Engineer: Which surface does the nanobody cover on this bacterial peptidyl-prolyl cis-trans isomerase?

The target is: MKVQNENSVVALEYEVKDAATGEVVDSNKGGQPLEFITGKGQIIPGLEKGLEGMEKGESADILVKAADAYGEVNPEAKQTLPIEQFEGVDLKEGMTLYGQGEDGQTVQVTVESFNDKEVNIDFNHPLAGKDLMFNVTVLDTREATPEEAASGQVGGPDEGDSCGTGCGCH

The starting design is: QVQLVEYGGGSVQAGGYLRLSCVASGSISGIVSMGWYRQAPGKERELVASIILRDLINYADSVKGRFTISRDNAKNTVYLQMNSLKPEDTAVYYCAALKVDYPPERYWGQGTQVTVSS

Computed backbone of the complex, before any changes:
């Protein structure tokens, strides 16, 4: 079965490199496969597009431009705060801080710079502005069940109350 | 998408007060910052006050001690209490939000006029 642009369940092995430097930025080789459902926005758009039409056991190198990956750097996603709001924090340039968004989601931010009056934080993804080279292998591909398509969860929601062992159930 | 609607603008005499509010609606998941900017005629838009990550606050130097920004999470509303108003505070006040769906994007309201007469 070929990967479709929606309602395919895919198990993926990948290694991703910064296309400009060749540095490996992430990999799941030797670990758990990445499982997702196509057409649900669960992976970056350029990777999802590059996987379309691939079959189980197929490997490829997929170049994903920044705009189709984690986006270009947006200067308006940078914000300034008074240094007093960071009392007790040992600030370092490039460090990661975590906060809460409006809906309670954990949000990662980067300390871009600071001085004795201000801290500049950056809400851009750390990989924003980077073209990414993905080396991928499709380990499995199948059609999503109606429950998976509706829920967006591989293995479906906790339907039937008798959920035993398996993905998405604890 | 995010829609921002401002309320509470108007005309007051110097030394007076106003309270602005901004109601956010639509796809508001992922908003990490809300705040107020202002633009006087012939000037660039400038920050007045913002709330970042629910409780971190930045004020422009020109409004510190006079303006207070606050938020009602249950109503998705941000407020600007403006006390001790001066003619220099006359501007169109815009609500803004930063949303971090990748890529990050900033949204603006249509603005509300504040006029402070001497």
């Amino acid at each position: 079965m070929k990967v479709q642009n929606e309602n395919s369940v895919v198990a993926l092995e990948y290694e991703v490199k910064d296309a400009a430097t060749g540095e490996v930025v992430d990999s799941n080789k030797g670990g758990q496969p990445l499982e997702f459902i196509t057409g649900k926005g669960q992976i970056i758009p350029g990777l999802e597009k590059g996987l379309e039409g691939m079959e189980k056991g197929e490997s490829a190198d997929i170049l994903v431009k920044a705009a189709d990956a984690y986006g270009e750097v947006n200067p308006e996603a940078k914000q300034t705060l008074p240094i007093e709001q960071f009392e007790g924090v040992d600030l370092k340039e490039g460090m990661t801080l975590y906060g809460q968004g409006e809906d309670g989601q954990t949000v990662q931010v980067t300390v871009e710079s600071f001085n004795d009056k201000e801290v500049n934080i950056d809400f851009n993804h750390p990989l924003a502005g980077k073209d990414l080279m993905f080396n991928v292998t499709v380990l499995d591909t199948r059609e999503a069940t109606p429950e998976e398509a509706a829920s967006g969860q591989v293995g479906g929601p906790d339907e039937g109350d008798s959920c035993g062992t398996g993905c998405g159930c604890h | 998408q995010v829609q921002l609607v401002e309320y509470g603008g108007g005309s007051v005499q110097a030394g007076g007060y106003l309270r602005l509010s901004c109601v956010a609606s639509g796809s508001i998941s992922g908003i990490v910052s809300m705040g107020w900017y202002r633009q006087a005629p012939g000037k660039e838009r400038e920050l007045v006050a913002s709330i970042i990550l629910r409780d971190l606050i930045n004020y422009a130097d020109s409004v510190k001690g006079r303006f207070t920004i606050s938020r009602d999470n249950a109503k998705n509303t941000v407020y600007l209490q403006m006390n001790s108003l001066k003619p220099e505070d006359t501007a169109v006040y815009y609500c803004a939000a930063l949303k971090v769906d990748y890529p990050p994007e900033r949204y603006w309201g249509q603005g509300t006029q504040v006029t402070v007469s001497s």

Analyst: It covers strands bearing the target's Gln79, Leu81 and Val107, a helix at Gln85, and loops carrying Glu76, Glu102 and Phe123. Numbering runs sequentially along each chain, without an antibody scheme. All structures and outcomes here are computed predictions and may not reflect real binding. Each variant is compared with the reference, the best design so far.

Engineer: What happens with the binder's Ile52 to Leu and Pro104 to Leu?

Analyst: The variant ranks far lower and cannot be placed reliably. In the reference, Ile52 in CDR2 rests against the target's Gln79, Leu81 and Phe123. Pro104 in CDR3 meets the target's Ala77 and hydrogen-bonds to Asn74 through its backbone. Either the altered branching or the loss of proline's rigidity could be responsible.

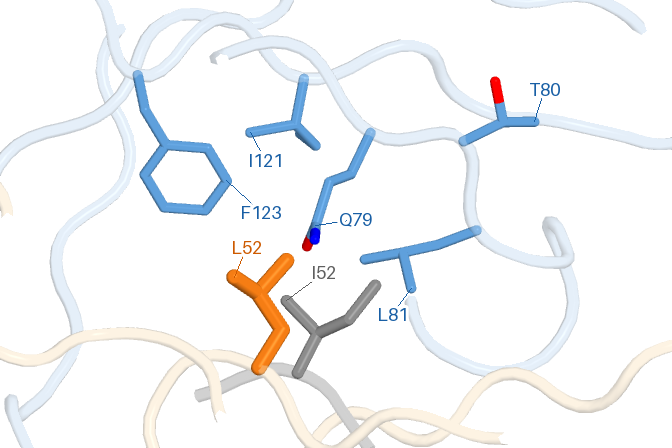
Ile52 to Leu near the target's Gln79, Leu81 and Phe123, with the old side chain gray, the new one orange and target residues blue. These views use one predicted model apiece and draw its polar contacts as dashes; only those that persist from model to model count as bonds in the text.

Engineer: And Pro104 to Leu with Ser33 to Gly?

Analyst: This ranks lower, with an uncertain pose. Glycine lacks the hydroxyl that lets Ser33 in CDR1 hydrogen-bond to the target's Gln79. Both mutations also free the backbone, which may loosen the loops.

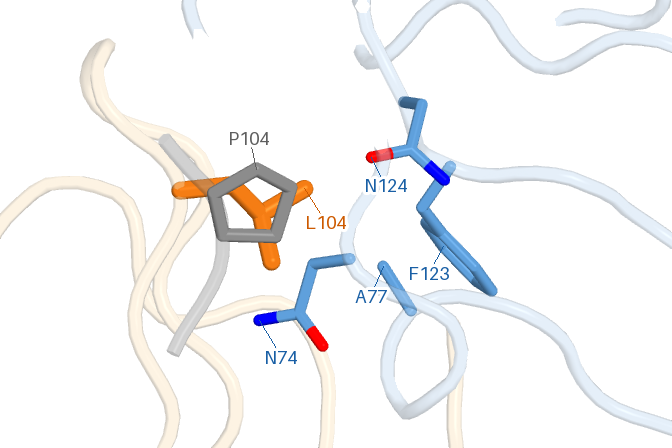
Pro104 to Leu beside the target's Asn74, Ala77 and Phe123.

Engineer: What about Asp55 to Gln and Tyr102 to Asn?

Analyst: The ranking is essentially unchanged, so the reference stays. CDR2 position 55 only grazes the target's Gln85 either way. In CDR3, Tyr102 lies against the target's His125, whereas asparagine just brushes Gly71. The binder's Met34 gains contact with the target's Glu102, which might offset that loss.

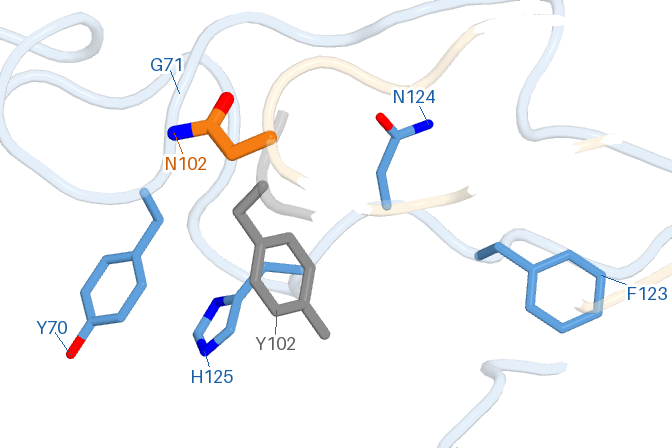
Tyr102 to Asn near the target's Tyr70, Gly71 and His125.

Engineer: How does Ile52 to Arg fare alone?

Analyst: The modelled interface deteriorates sharply, and no dependable pose emerges. A long, charged side chain probably suits the greasy patch at the target's Leu81 and Phe123 much less than compact isoleucine does.

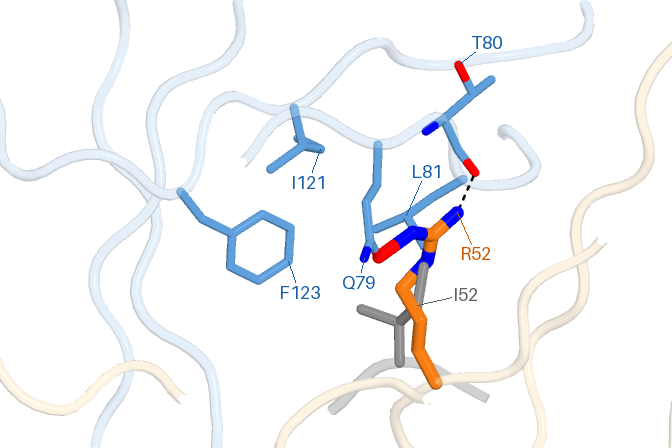
Ile52 to Arg beside the target's Gln79, Leu81 and Phe123.

Engineer: Asp55 to Glu with Leu98 to Pro?

Analyst: That ranks much lower, leaving the placement unresolved. Leu98 in CDR3 normally touches the target's Ala77, Gln79 and Phe123. Proline shortens its reach and removes a backbone hydrogen-bond donor. It seems a likelier cause than the conservative mutation at peripheral position 55, though neither is isolated.

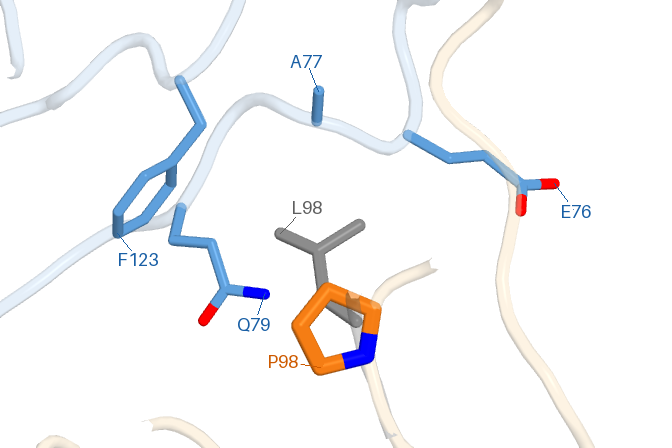
Leu98 to Pro, overlaid on the reference pose, near the target's Ala77, Gln79 and Phe123.

Engineer: What do Ile31 to Val and Leu56 to Val do?

Analyst: The modelled interface deteriorates and the pose becomes doubtful. Ile31 in CDR1 leans on the target's Glu102, with a hydrogen bond between their backbones, while Leu56 in CDR2 meets the target's Leu81 and Gln85. Valine is shorter than both and may leave gaps at either site.

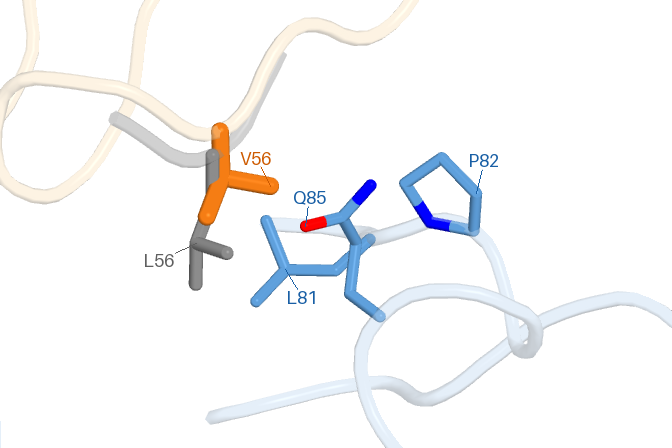
Leu56 to Val beside the target's Leu81, Pro82 and Gln85.

Engineer: And Arg54 to Phe by itself?

Analyst: It ranks far lower, without a trustworthy pose. Arg54 in CDR2 lies along the target's Gln100 and Gly101, next to acidic Glu102 and Asp103. That polar stretch plausibly prefers a flexible, positive side chain to a rigid aromatic ring.

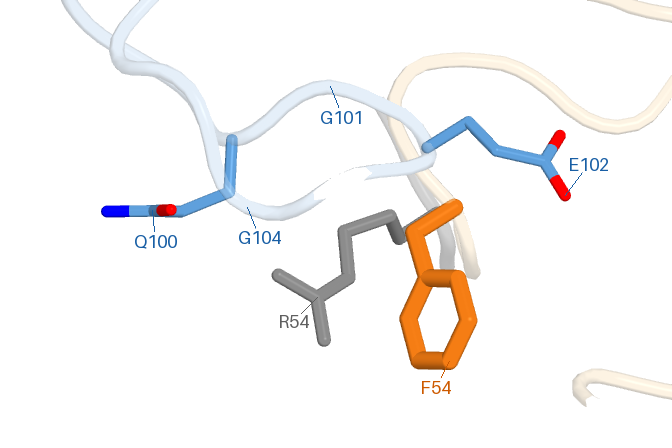
Arg54 to Phe near the target's Gln100, Gly101 and Glu102.

Engineer: What about Leu53 to Ile?

Analyst: The modelled interface deteriorates severely, and the nanobody has no clear placement. Leu53 in CDR2 nestles against the target's Gly99, Val107 and Phe123. Isoleucine is the same size but branches nearer the backbone, so shape seems to matter beyond hydrophobicity.

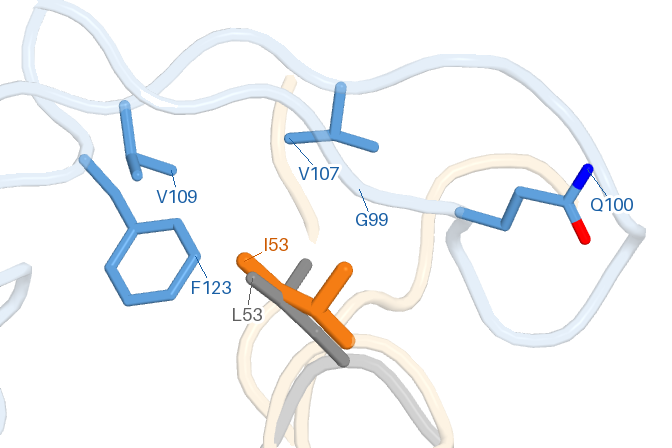
Leu53 to Ile beside the target's Gly99, Val107 and Phe123.

Engineer: Suppose Ser33 to Gly accompanies Ile52 to Asp.

Analyst: The variant ranks far lower, and its pose is unreliable. It gives up the serine that bonds to the target's Gln79 and puts a charge where isoleucine meets Leu81 and Phe123. Burying aspartate is generally costly, although both mutations may contribute.

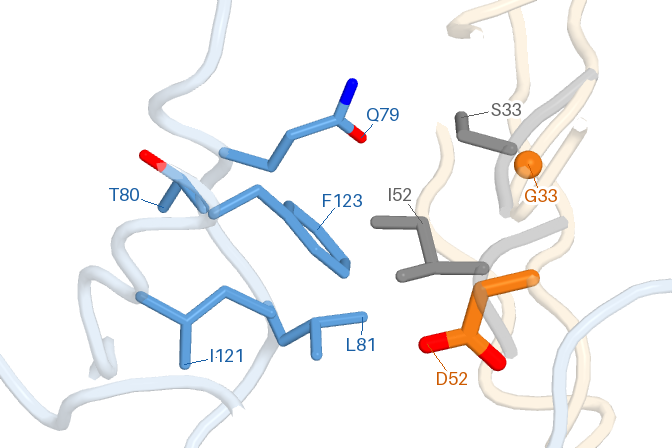
Ile52 to Asp and Ser33 to Gly, overlaid on the reference pose, near the target's Gln79, Leu81 and Phe123.

Engineer: And Leu53 to Ile together with Tyr102 to Gln?

Analyst: Again the ranking is much lower, with no settled pose. Glutamine replaces the ring beside the target's His125, but the mutation at 53 causes a large drop alone, so this says little about position 102.

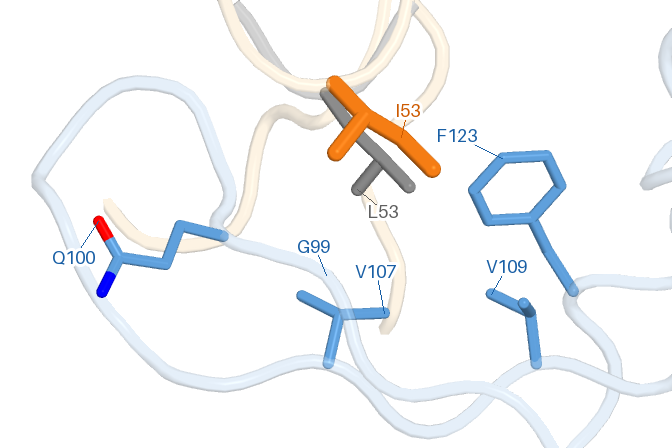
Leu53 to Ile near the target's Val107, Val109 and Phe123.

Engineer: How about Ile31 to His and Pro104 to Lys?

Analyst: The modelled interface deteriorates greatly, and its geometry is uncertain. Histidine brings a polar ring to the contact with the target's Glu102, and lysine replaces the compact proline beside Ala77. Either could disturb the backbone hydrogen bond its position makes.

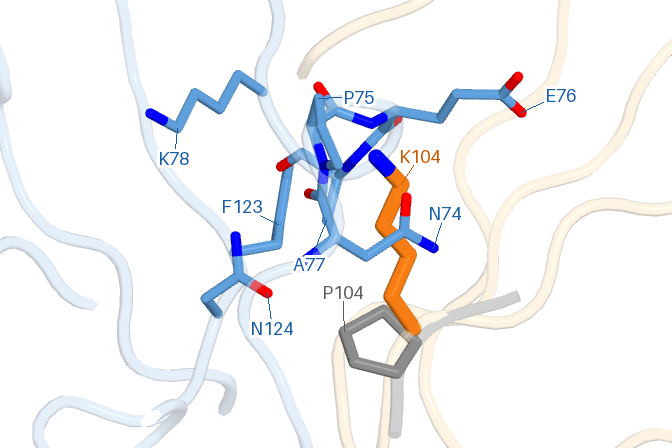
Pro104 to Lys, overlaid on the reference pose, near the target's Asn74, Glu76 and Ala77.

Engineer: What if Leu53 and Arg54 both go to Thr?

Analyst: That ranks lower and lacks a convincing pose. Short threonines probably cover less of the target's Val107, Phe123 and Gln100, and the positive charge is gone. The contacts don't explain why the drop is smaller than with Leu53 to Ile alone.

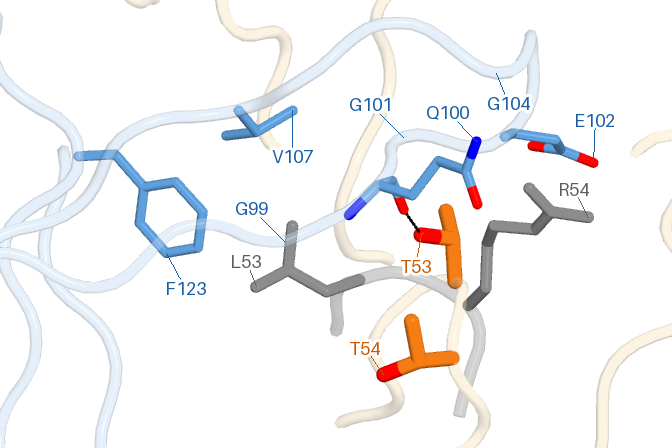
Leu53 to Thr and Arg54 to Thr near the target's Gln100, Gly101, Val107 and Phe123.

Engineer: What does Arg106 to Met do?

Analyst: It ranks higher and becomes the reference. Arg106 in CDR3 forms a salt bridge with the target's Glu76 and a hydrogen bond to its backbone. Methionine gives up both and simply rests against that glutamate. Exposed salt bridges often contribute little because water competes for the charges, which may explain why nonpolar contact serves here.

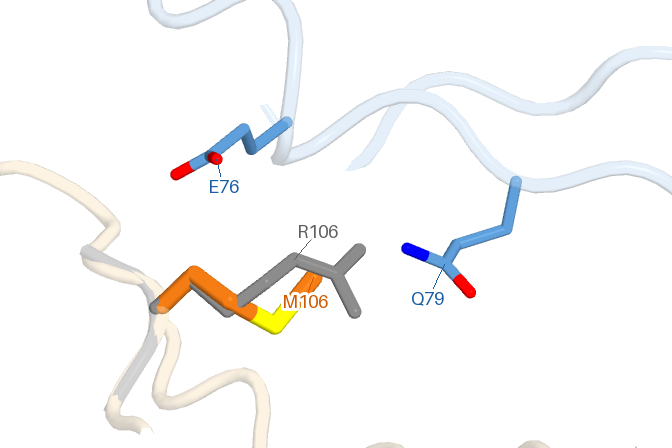
Arg106 to Met beside the target's Glu76 and Gln79.

Engineer: With Met106 in place, what about Ser33 to Asn and Glu105 to Tyr?

Analyst: The modelled interface improves, and both mutations carry forward. Ser33 by now only skims the target's Gln79, whereas asparagine reaches Phe123. CDR3 position 105 has marginal contact with the target's Asn74 either way. Meanwhile, the binder's Leu98 loses contact with Gln79, and its Val100 with Phe123. The new contact may help, as may removing a negative charge near an acidic target.

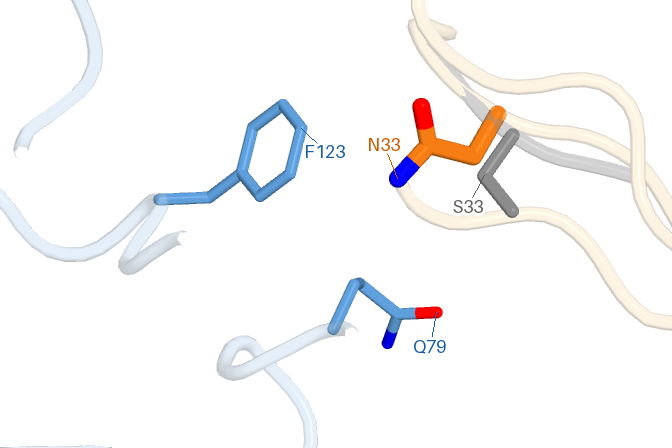
Ser33 to Asn near the target's Gln79 and Phe123.

Engineer: And Ile28 to Thr with Asp101 to Gly?

Analyst: This variant ranks higher and takes over as the reference. Neither position, in CDR1 and CDR3 respectively, touches the target consistently before or after, so contacts don't explain the gain. An effect on loop shape or charge is possible.

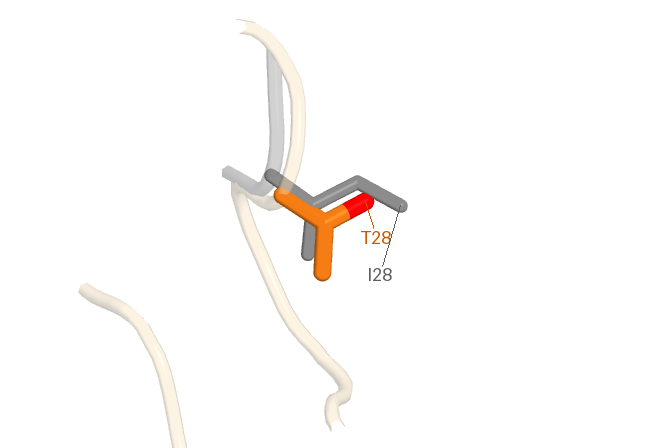
Ile28 to Thr, with no target residue close enough to be drawn.

Engineer: What about returning Asn33 to Ser, along with Arg54 to Lys?

Analyst: The ranking holds about level, and the reference stays. Serine trades contact with the target's Phe123 for the hydrogen bond to Gln79. Arginine lies along the target's Gln100 to Glu102, while lysine makes a backbone-to-backbone bond with Gln100. The binder's Leu53 gains contact with Gln100 and Leu98 regains Gln79, but Ser29 loses its bond to the target's Asp103, and Ile31 lets go of Glu102. These shifts appear to balance.

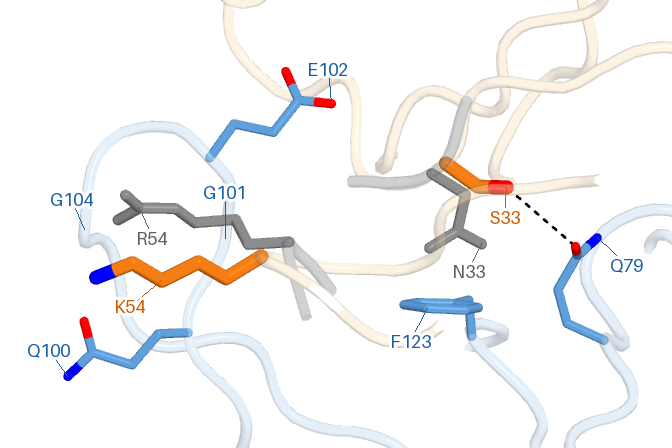
Arg54 to Lys and Asn33 to Ser near the target's Gln79, Gln100, Glu102 and Phe123.

Engineer: And Pro104 to Phe with Met106 to Leu?

Analyst: The modelled interface deteriorates steeply, with no credible pose. Pro104 now sits against the target's Ala77, Phe123 and Asn124 while keeping its backbone bond to Asn74. Phenylalanine may crowd that spot or relax the loop, and leucine may fit the target's Glu76 less well than methionine. Their effects can't be separated.

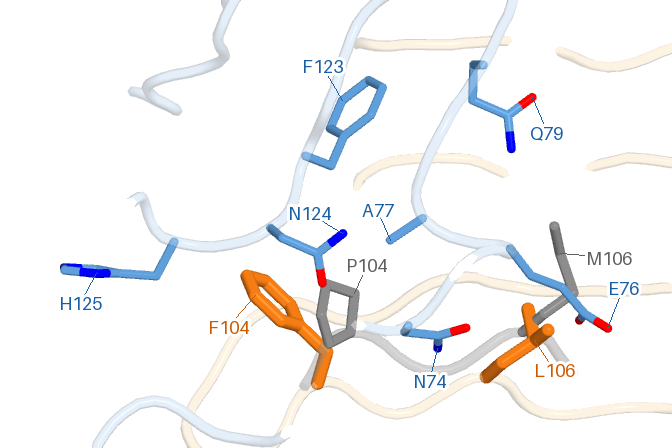
Pro104 to Phe and Met106 to Leu near the target's Asn74, Glu76, Ala77 and Phe123.

Engineer: Which design comes out best overall?

Analyst: The one carrying Ile28 to Thr, Ser33 to Asn, Asp101 to Gly, Glu105 to Tyr and Arg106 to Met. It ranks far higher than the start, though its predicted interface is only moderately confident.

Its sequence is: QVQLVEYGGGSVQAGGYLRLSCVASGSTSGIVNMGWYRQAPGKERELVASIILRDLINYADSVKGRFTISRDNAKNTVYLQMNSLKPEDTAVYYCAALKVGYPPYMYWGQGTQVTVSS

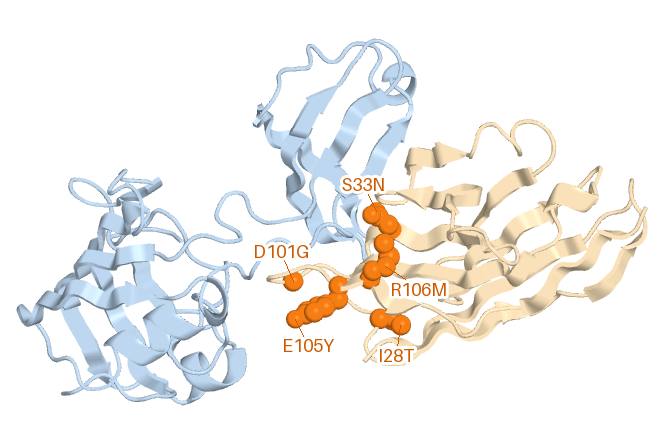
The whole final complex, with the target pale blue, the binder pale orange and side chains that differ from the start as orange spheres.

Engineer: So what does this target want from a binder?

Analyst: The predictions favor a mostly hydrophobic cluster around the target's Phe123, Leu81 and Val107, supplied by the binder's Val32, Ile52, Leu53, Leu56 and Leu98. Single mutations support keeping Ile52 and Leu53 most directly. Pro104 also looks worth keeping: every variant replacing it ranks lower, though each carries a second mutation.

Around that cluster, they favor a long, positive side chain at binder position 54 and methionine over arginine at 106, while either asparagine or serine appears workable at 33. The best design also retains hydrogen bonds from Ser29, Ile31, Ile57 and Asn58 to the target's Asp103, Glu102, Gln85 and Thr80, respectively. Thr28, Gly101 and Tyr105 are favored only as members of pairs.

The predictions argue against charge at binder position 52, branching close to the backbone at 53, phenylalanine at 54 and, less certainly, proline at 98 or shorter side chains at 31 and 56.